# Side-chain substitutions in a minibinder designed against GreA

The target is the bacterial transcription elongation factor GreA, and the starting design is a helical minibinder of 93 residues. All structures and binding changes described here are computed predictions, and none has been measured.

Target sequence: MTKINESPSRAGKKVYLTAQGLADAKTELAFLKNTRRSQIAEMIHQAREYGDLTENSEYDAALEEQAMVESRISELENILKGAKVISSQHTEDFVVIGSTVKIEMDDGIDEFTIVGRVEADPSKKRISNESPLGSALVGAKKGEEVDVATPIVRYKCRVLEIK

Starting design: SEVELAKEMIKLIRKENLSEEEFKELEKLIQKLAEESMETFQGPLNYESQIKVREGSKKVFELIKDNLEEFRGKSDEQIIKKMMRVLIDVLLQ

This is the structural model for those sequences.
């Protein structure tokens, strides 16, 4: 049994990101601290005024979102403390940080851009070089097959294109 | 753990008759599993991505609920990979 869910954030690595990545991180942090945190605190405060919280699903959802927001704030603050700005260069010969890679997985073809941990944004097709998927792809060449495994799923991924 | 959440989800999917409470339990299991598995698979999720994963988990729940017999015929791995495909697709939109 292969364990792959060890935390990558404790690998002693410096945090590197592009100027845009730094700006994006600061923007997200500001939104969470200055806007979203207060919105959620107010939602929780209003829910407490009713006095019966054991059957209030909206209260439970608000508590869950508060935990998400506070966790992300802490993570962003730590990232920004150690951030170093770099310019990314890449090649079509093999996958590096900054590469856009088209891959074939068991269940489909997907395209991702490999970025540093702080620039990760899966909704924009940016995956972390420290994730199981990103770390398996870094250094791979076109046509190479790599294994990606989590506690519940295993994929074989083949690199189709590198841009 | 992701493994325990996956086992509980699959156990509920394979029950012949689910009560309303069991469907609610299934939905909550899917949401927790989606959040944990996507963070493990692709790395840390920013706030927008976390919201999308929650939206995707609702799509996974609806897909499973509406197609229970199809899912009962799948292996555990096939069920999990189908869930992951839906989540990846939602996240990339």
């Amino acid at each position: 049994m292969t364990k792959i869910n060890e935390s990558p954030s404790r690998a002693g690595k410096k945090v590197y990101l592009t100027a845009q990545g730094l700006a994006d991180a600061k923007t997200e942090l500001a939104f969470l601290k200055n806007t979203r945190r207060s919105q959620i605190a107010e939602m929780i405060h209003q829910a407490r005024e009713y006095g019966d919280l054991t059957e209030n699903s909206e209260y439970d959802a608000a508590l869950e979102e508060q935990a998400m927001v506070e966790s992300r704030i802490s993570e962003l603050e730590n990232i920004l403390k150690g951030a170093k700005v770099i310019s990314s260069q890449h090649t079509e010969d093999f996958v590096v940080i900054g590469s856009t890679v088209k891959i074939e997985m068991d269940d489909g073809i997907d395209e991702f851009t490999i970025v540093g941990r702080v620039e990760a944004d899966p909704s924009k097709k940016r995956i972390s070089n420290e994730s199981p998927l990103g770390s398996a792809l870094v250094g791979a060449k076109k046509g190479e097959e790599v294994d990606v495994a989590t506690p519940i799923v295993r994929y074989k991924c083949r690199v189709l294109e590198i841009k | 753990s992701e493994v325990e959440l996956a086992k509980e989800m699959i156990k509920l999917i394979r029950k012949e008759n689910l009560s309303e409470e069991e469907f609610k339990e299934l939905e909550k299991l899917i949401q927790k599993l989606a959040e944990e598995s996507m963070e493990t698979f692709q790395g840390p999720l920013n706030y927008e991505s976390q919201i999308k994963v929650r939206e995707g988990s609702k799509k996974v729940f609806e897909l499973i609920k509406d197609n229970l017999e199809e899912f009962r015929g799948k292996s555990d791995e096939q069920i999990i990979k189908k869930m992951m495909r839906v989540l990846i697709d939602v996240l990339l939109q």

In the starting model, binder helix 2 sets F41 against target L133, T150 and Y155, with Q42 beside target P122 and I127. Binder helix 1 touches target P151. Helix 5 runs along the target's strands, where binder K81 forms a salt bridge with target D106, and binder R85 with target D107 and D110. Binder N46 and S49 hydrogen-bond to target D121, while Y47, Q50 and R54 of helix 3 reach a separate surface that includes target L32, E64, E65 and M68.

Each variant is made from, and compared with, the best design so far, called the current lead.

## Helix 2 and the surface around target L133

The F41->L variant is predicted to bind more strongly than the starting design. The phenylalanine lay against target L133, T150 and Y155. Leucine keeps L133 and T150, gives up Y155, and forms a backbone-to-backbone hydrogen bond with L133. Elsewhere, binder E48 gains a salt bridge with target K124. A smaller, more flexible hydrophobic side chain may let the helix settle better into this site. The substitution is carried forward.

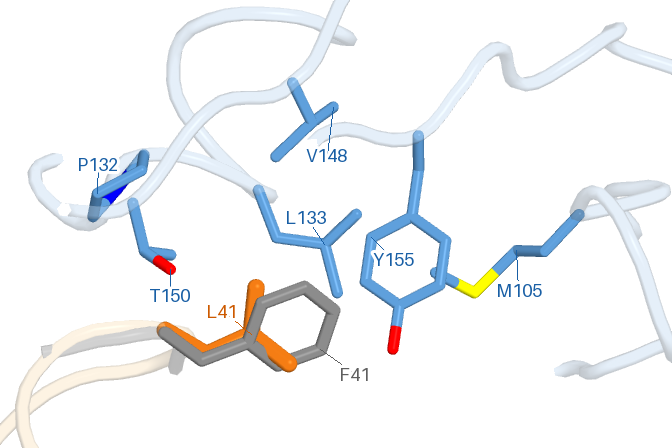
F41->L near target L133, T150 and Y155, with the old side chain in gray, the new one in orange and target residues in blue. Dashes in these pictures mark polar contacts in a single prediction; the text goes by what most predictions agree on, which may be fewer bonds.

Should the binder also carry Q42->F, its affinity is expected to rise. Glutamine touched target P122 and I127, and phenylalanine extends that contact to L133. All three are nonpolar, so an aromatic ring plausibly suits them better than an amide that must shed water. The gain comes although binder L41 loses its backbone hydrogen bond and binder R85 its salt bridge with target D107. This variant becomes the current lead.

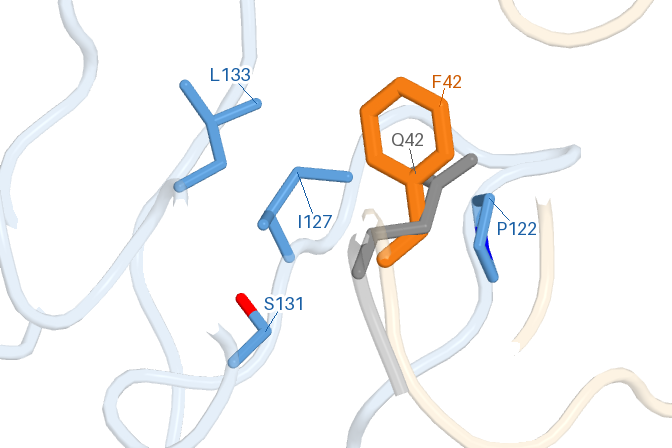
Q42->F beside target P122, I127 and L133.

Predicted affinity after T40->S and I80->L, the latter in helix 5, stands above that of the current lead. Each new residue keeps its predecessor's partner, target T150 for binder position 40 and target I152 for position 80. Binder L41 regains its backbone hydrogen bond and lies against target L133, and binder E2 reaches target I152. Removing two β-branched side chains may ease the fit of the helices, but neither substitution can be credited alone. Both are kept.

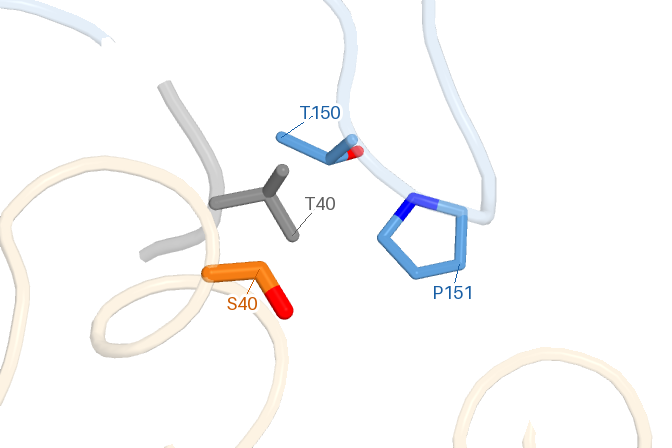
T40->S next to target T150 and P151.

## Helices 3 and 5 and the loop around target P122

The variant with Y47->N and S49->L is predicted to bind more weakly than the current lead. Binder Y47 no longer has a steady target contact in the lead, and asparagine makes none either. Binder S49 hydrogen-bonded to target D121 and the backbone of S123, whereas leucine simply rests against P122 and S123. Binder N46 also loses its hydrogen bond to D121. Leucine's bulk may fit poorly against this loop, though an indirect effect of N47 is also possible. The pair is discarded.

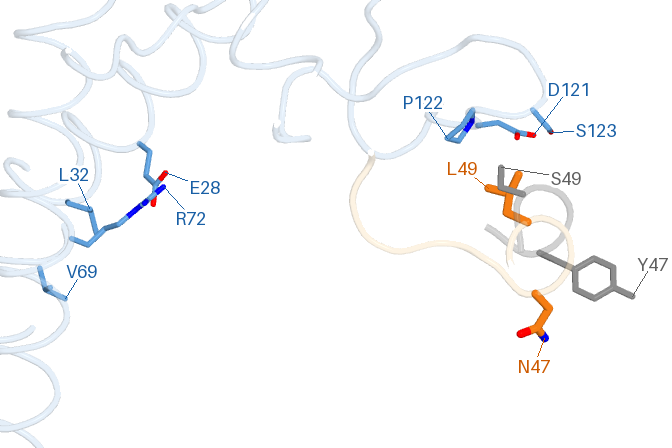
S49->L and Y47->N, with target residues including D121, P122, S123, L32 and V69.

With L91->K in helix 5, affinity is expected to fall. Leucine lay against target P122. Lysine keeps that contact and adds a hydrogen bond to the proline's backbone, but binder L92 loses touch with P122 and binder M84 with target Y155. The new bond probably does not repay the cost of bringing a charge to a nonpolar contact. L91 stays.

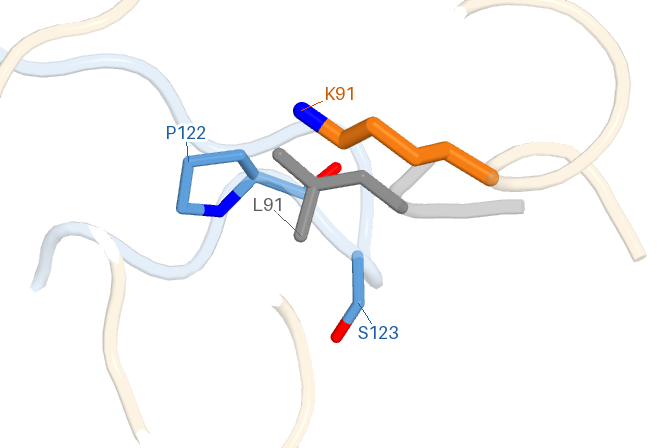
L91->K beside target P122 and S123.

## Helix 5 and the strands around target D110

After R85->N and I88->W, modelled affinity stands far below that of the current lead. Binder R85 lay against target G108 and formed a salt bridge with D110, while the shorter, neutral asparagine only grazes D106. At binder position 88, isoleucine had marginal contact with target M105, D110 and Y155. Tryptophan presses against M105, D110, F112 and L133 and hydrogen-bonds to D110, yet binder L41 and L92 lose contact with target L133 and P122, respectively. The missing positive charge beside an acidic patch, crowding by the large ring, or both could be responsible. Neither substitution is kept.

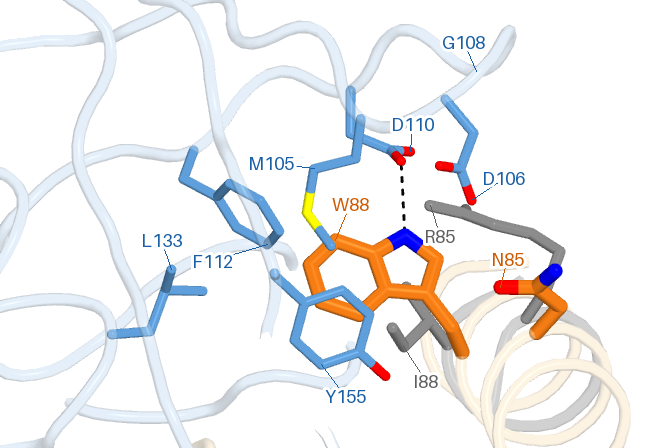
I88->W and R85->N among target M105, D106, G108, D110, F112 and L133.

## Helix 3 and target M68

The Q50->M variant is predicted to bind on par with the current lead. Binder Q50 has no steady partner in the lead, and methionine reaches target M68. Two methionines are chemically compatible, but this contact appears too peripheral to matter. The lead is unchanged.

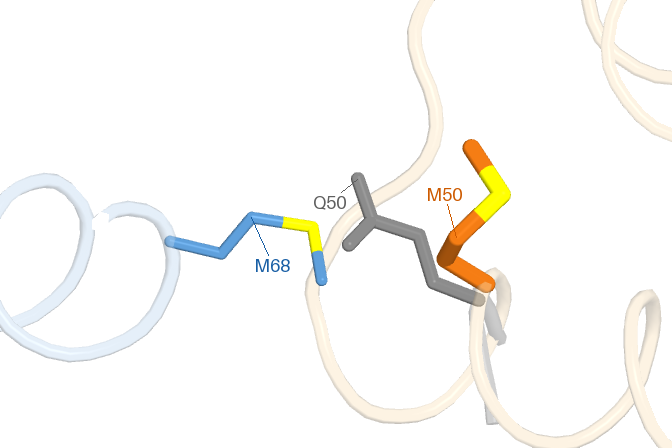
Q50->M near target M68.

Should the binder carry Y47->W, its computed affinity holds steady. Tryptophan also reaches target M68, where the lead's tyrosine has no lasting contact. As with position 50, added hydrophobic contact on this surface seems to be worth little, and Y47 is retained.

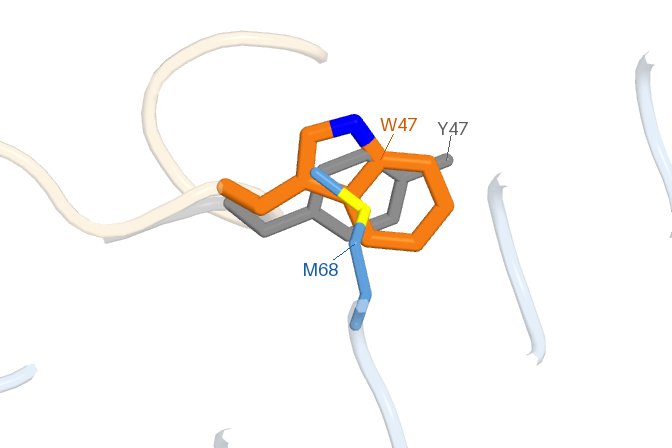
Y47->W near target M68, with the old binder laid onto the new pose.

## Helix 1 and the end of helix 5

Predicted affinity after A6->L and L92->V falls below that of the current lead. In binder helix 1, leucine firms up alanine's faint contact with target I152, but binder E2 loses I152 and binder V3 loses target P151. At binder position 92, leucine spanned target D110, F112 and P122, and the shorter valine reaches only F112. L6 may displace its neighbours, or V92 may leave a gap, and this variant cannot separate the two. Both are dropped.

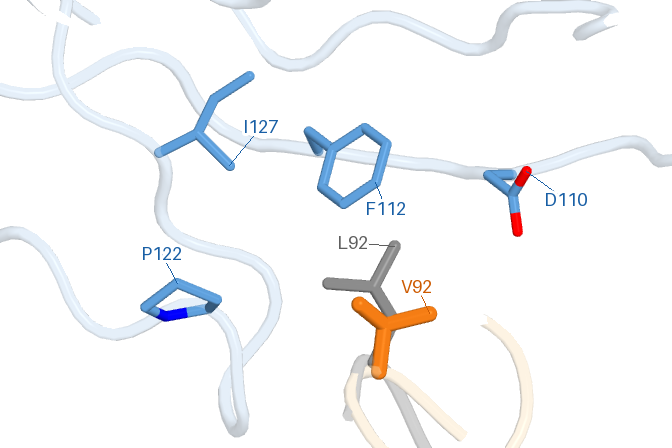
L92->V with target D110, F112, P122 and I127.

## Binder positions 41 and 42 and target M105

Binding of the L41->M variant is predicted to match that of the current lead. Methionine preserves the backbone hydrogen bond with target L133 and the contact with T150, and trades side-chain contact with L133 for M105 and Y155. Binder M84 meanwhile loses Y155. The site seems to accept either flexible hydrophobic residue, and L41 remains.

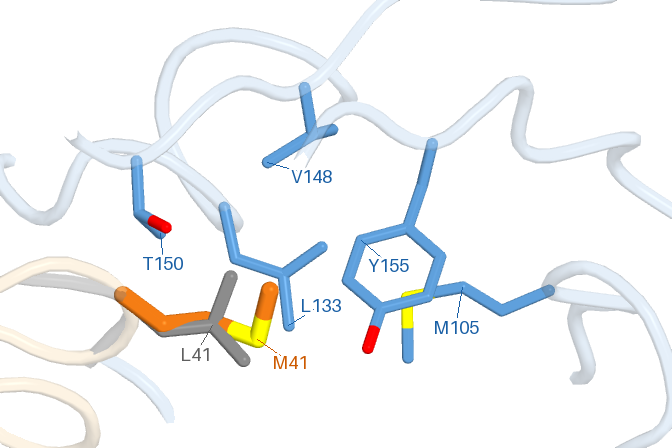
L41->M among target M105, L133, T150 and Y155.

With L41->F and F42->N together, affinity is expected to drop sharply. Binder F41 touches target M105, L133, T150 and Y155 but lacks the backbone hydrogen bond. At position 42, the small, polar asparagine keeps only target P122 and leaves I127 and L133. The shares of the loss are unknown, but both changes run against earlier single substitutions, which favored leucine over phenylalanine at 41 and a ring over an amide at 42. The variant is set aside.

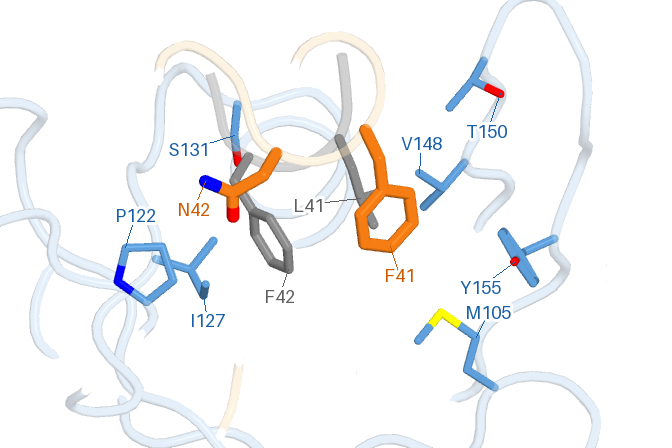
L41->F and F42->N with target M105, P122, I127, T150 and Y155.

Modelled affinity after L41->K stands far below that of the current lead. Lysine touches target M105 but gives up leucine's side-chain contacts with L133 and T150. Binder K81, M84 and L92 also lose contacts with the target. Since methionine, of similar length, is tolerated, the likely cause is a charge placed in nonpolar surroundings. The backbone hydrogen bond with L133 survives, so it is evidently not sufficient. L41 is retained.

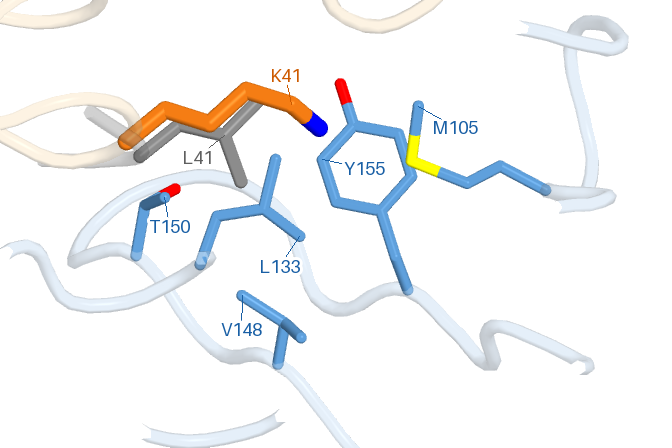
L41->K among target M105, L133, T150 and Y155.

## Binder positions 83 and 19

The M83->Q variant is predicted to bind about as strongly as the current lead. Binder M83, in helix 5, only brushes target I152, and glutamine has no steady partner, while binder L33 picks up I152. So faint a contact appears dispensable. The substitution is not adopted.

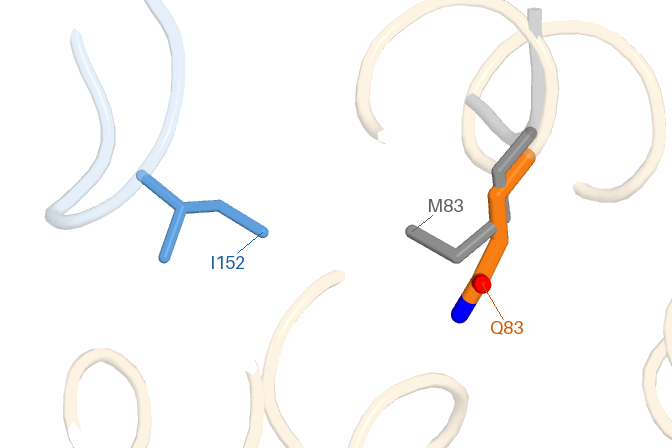
M83->Q near target I152.

Should the binder carry S19->D, its affinity is expected to stay much the same. Neither residue has a steady target contact from this binder loop, so the added charge presumably faces solvent. Binder L41 loses side-chain contact with target L133 here too, which suggests that this contact can vary at little cost. The lead is unchanged.

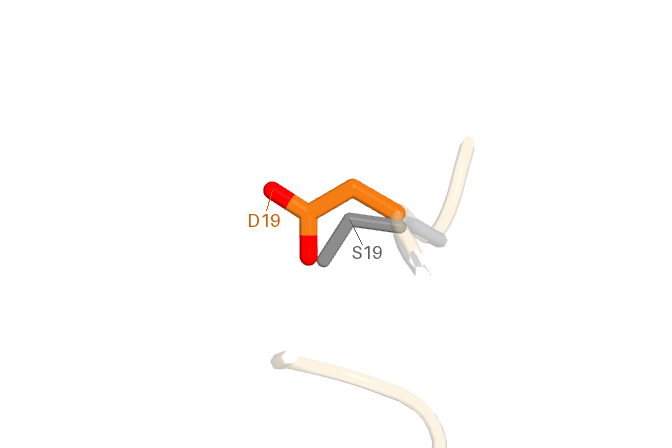
S19->D, with no target residue close enough to be drawn.

## The target segment from D121 to I127

Predicted affinity after S49->P is level with that of the current lead. Proline cannot donate the hydrogen bonds that binder S49 made to target D121 and S123, and instead nestles against D121, P122 and S123. Binder N46 loses its bond to D121, and binder L45 gains contact with P122. These hydrogen bonds therefore seem replaceable, and their loss alone is unlikely to explain the Y47->N and S49->L result. A compact residue may matter more. S49 stays.

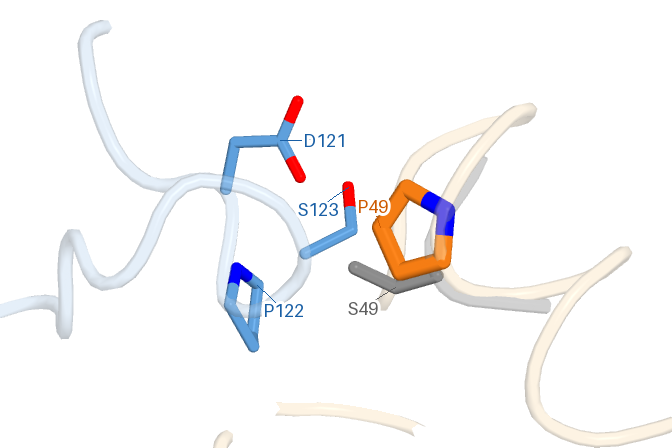
S49->P against target D121, P122 and S123.

The variant with F42->M and E48->D is predicted to bind on par with the current lead. Binder M42 covers target P122, I127 and L133, as phenylalanine did. Binder E48 only skimmed target S123 and K124, whereas aspartate forms a salt bridge with K124 but sits near the like charge of D121. Those effects may cancel. The result suggests that position 42 needs hydrophobic bulk more than aromaticity, although the substitutions are not tested separately. Neither is carried forward.

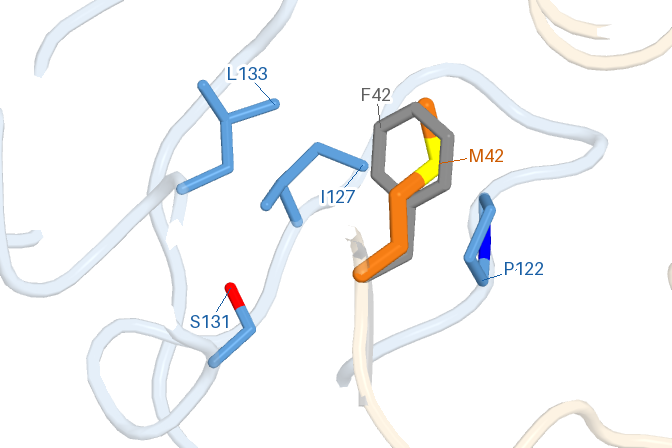
F42->M beside target P122, I127 and L133.

## The final design

The best design overall carries T40->S, F41->L, Q42->F and I80->L. It is predicted to bind far more strongly than the starting design, and its interface is modelled with confidence.

Final design: SEVELAKEMIKLIRKENLSEEEFKELEKLIQKLAEESMESLFGPLNYESQIKVREGSKKVFELIKDNLEEFRGKSDEQILKKMMRVLIDVLLQ

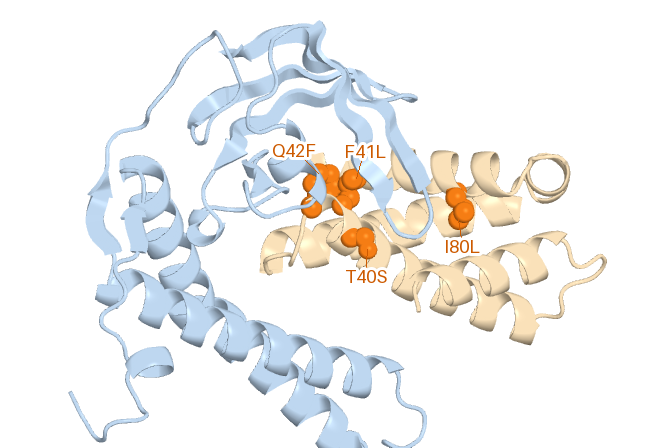
The final complex, with the target in pale blue, the binder in pale orange and the side chains that differ from the start as orange spheres.

## What GreA wants from a binder

The predictions favor a hydrophobic core at binder positions 41 and 42. Position 41, beside target L133 and T150, does best with leucine or methionine, less well with phenylalanine and very poorly with lysine. Position 42 favors phenylalanine, or probably methionine, over a polar amide to cover target P122, I127 and L133. S40 and L80 are favored as a pair, against target T150 and I152.

On binder helix 5, the predictions favor leucine over lysine at 91, against target P122. Paired substitutions give weaker support for keeping L92 against target F112, R85 opposite target D110, and modest side chains at binder positions 6, 49 and 88. Binder K81 and M84 also hold the target's strands around V153 and Y155, but were not varied.

Little predicted affinity is gained by reaching for target M68 or by the substitutions tried at binder positions 19 and 83. The changes to avoid are charges at nonpolar contacts and, less certainly, shorter side chains at 85 and 92 or added bulk that displaces neighbouring contacts.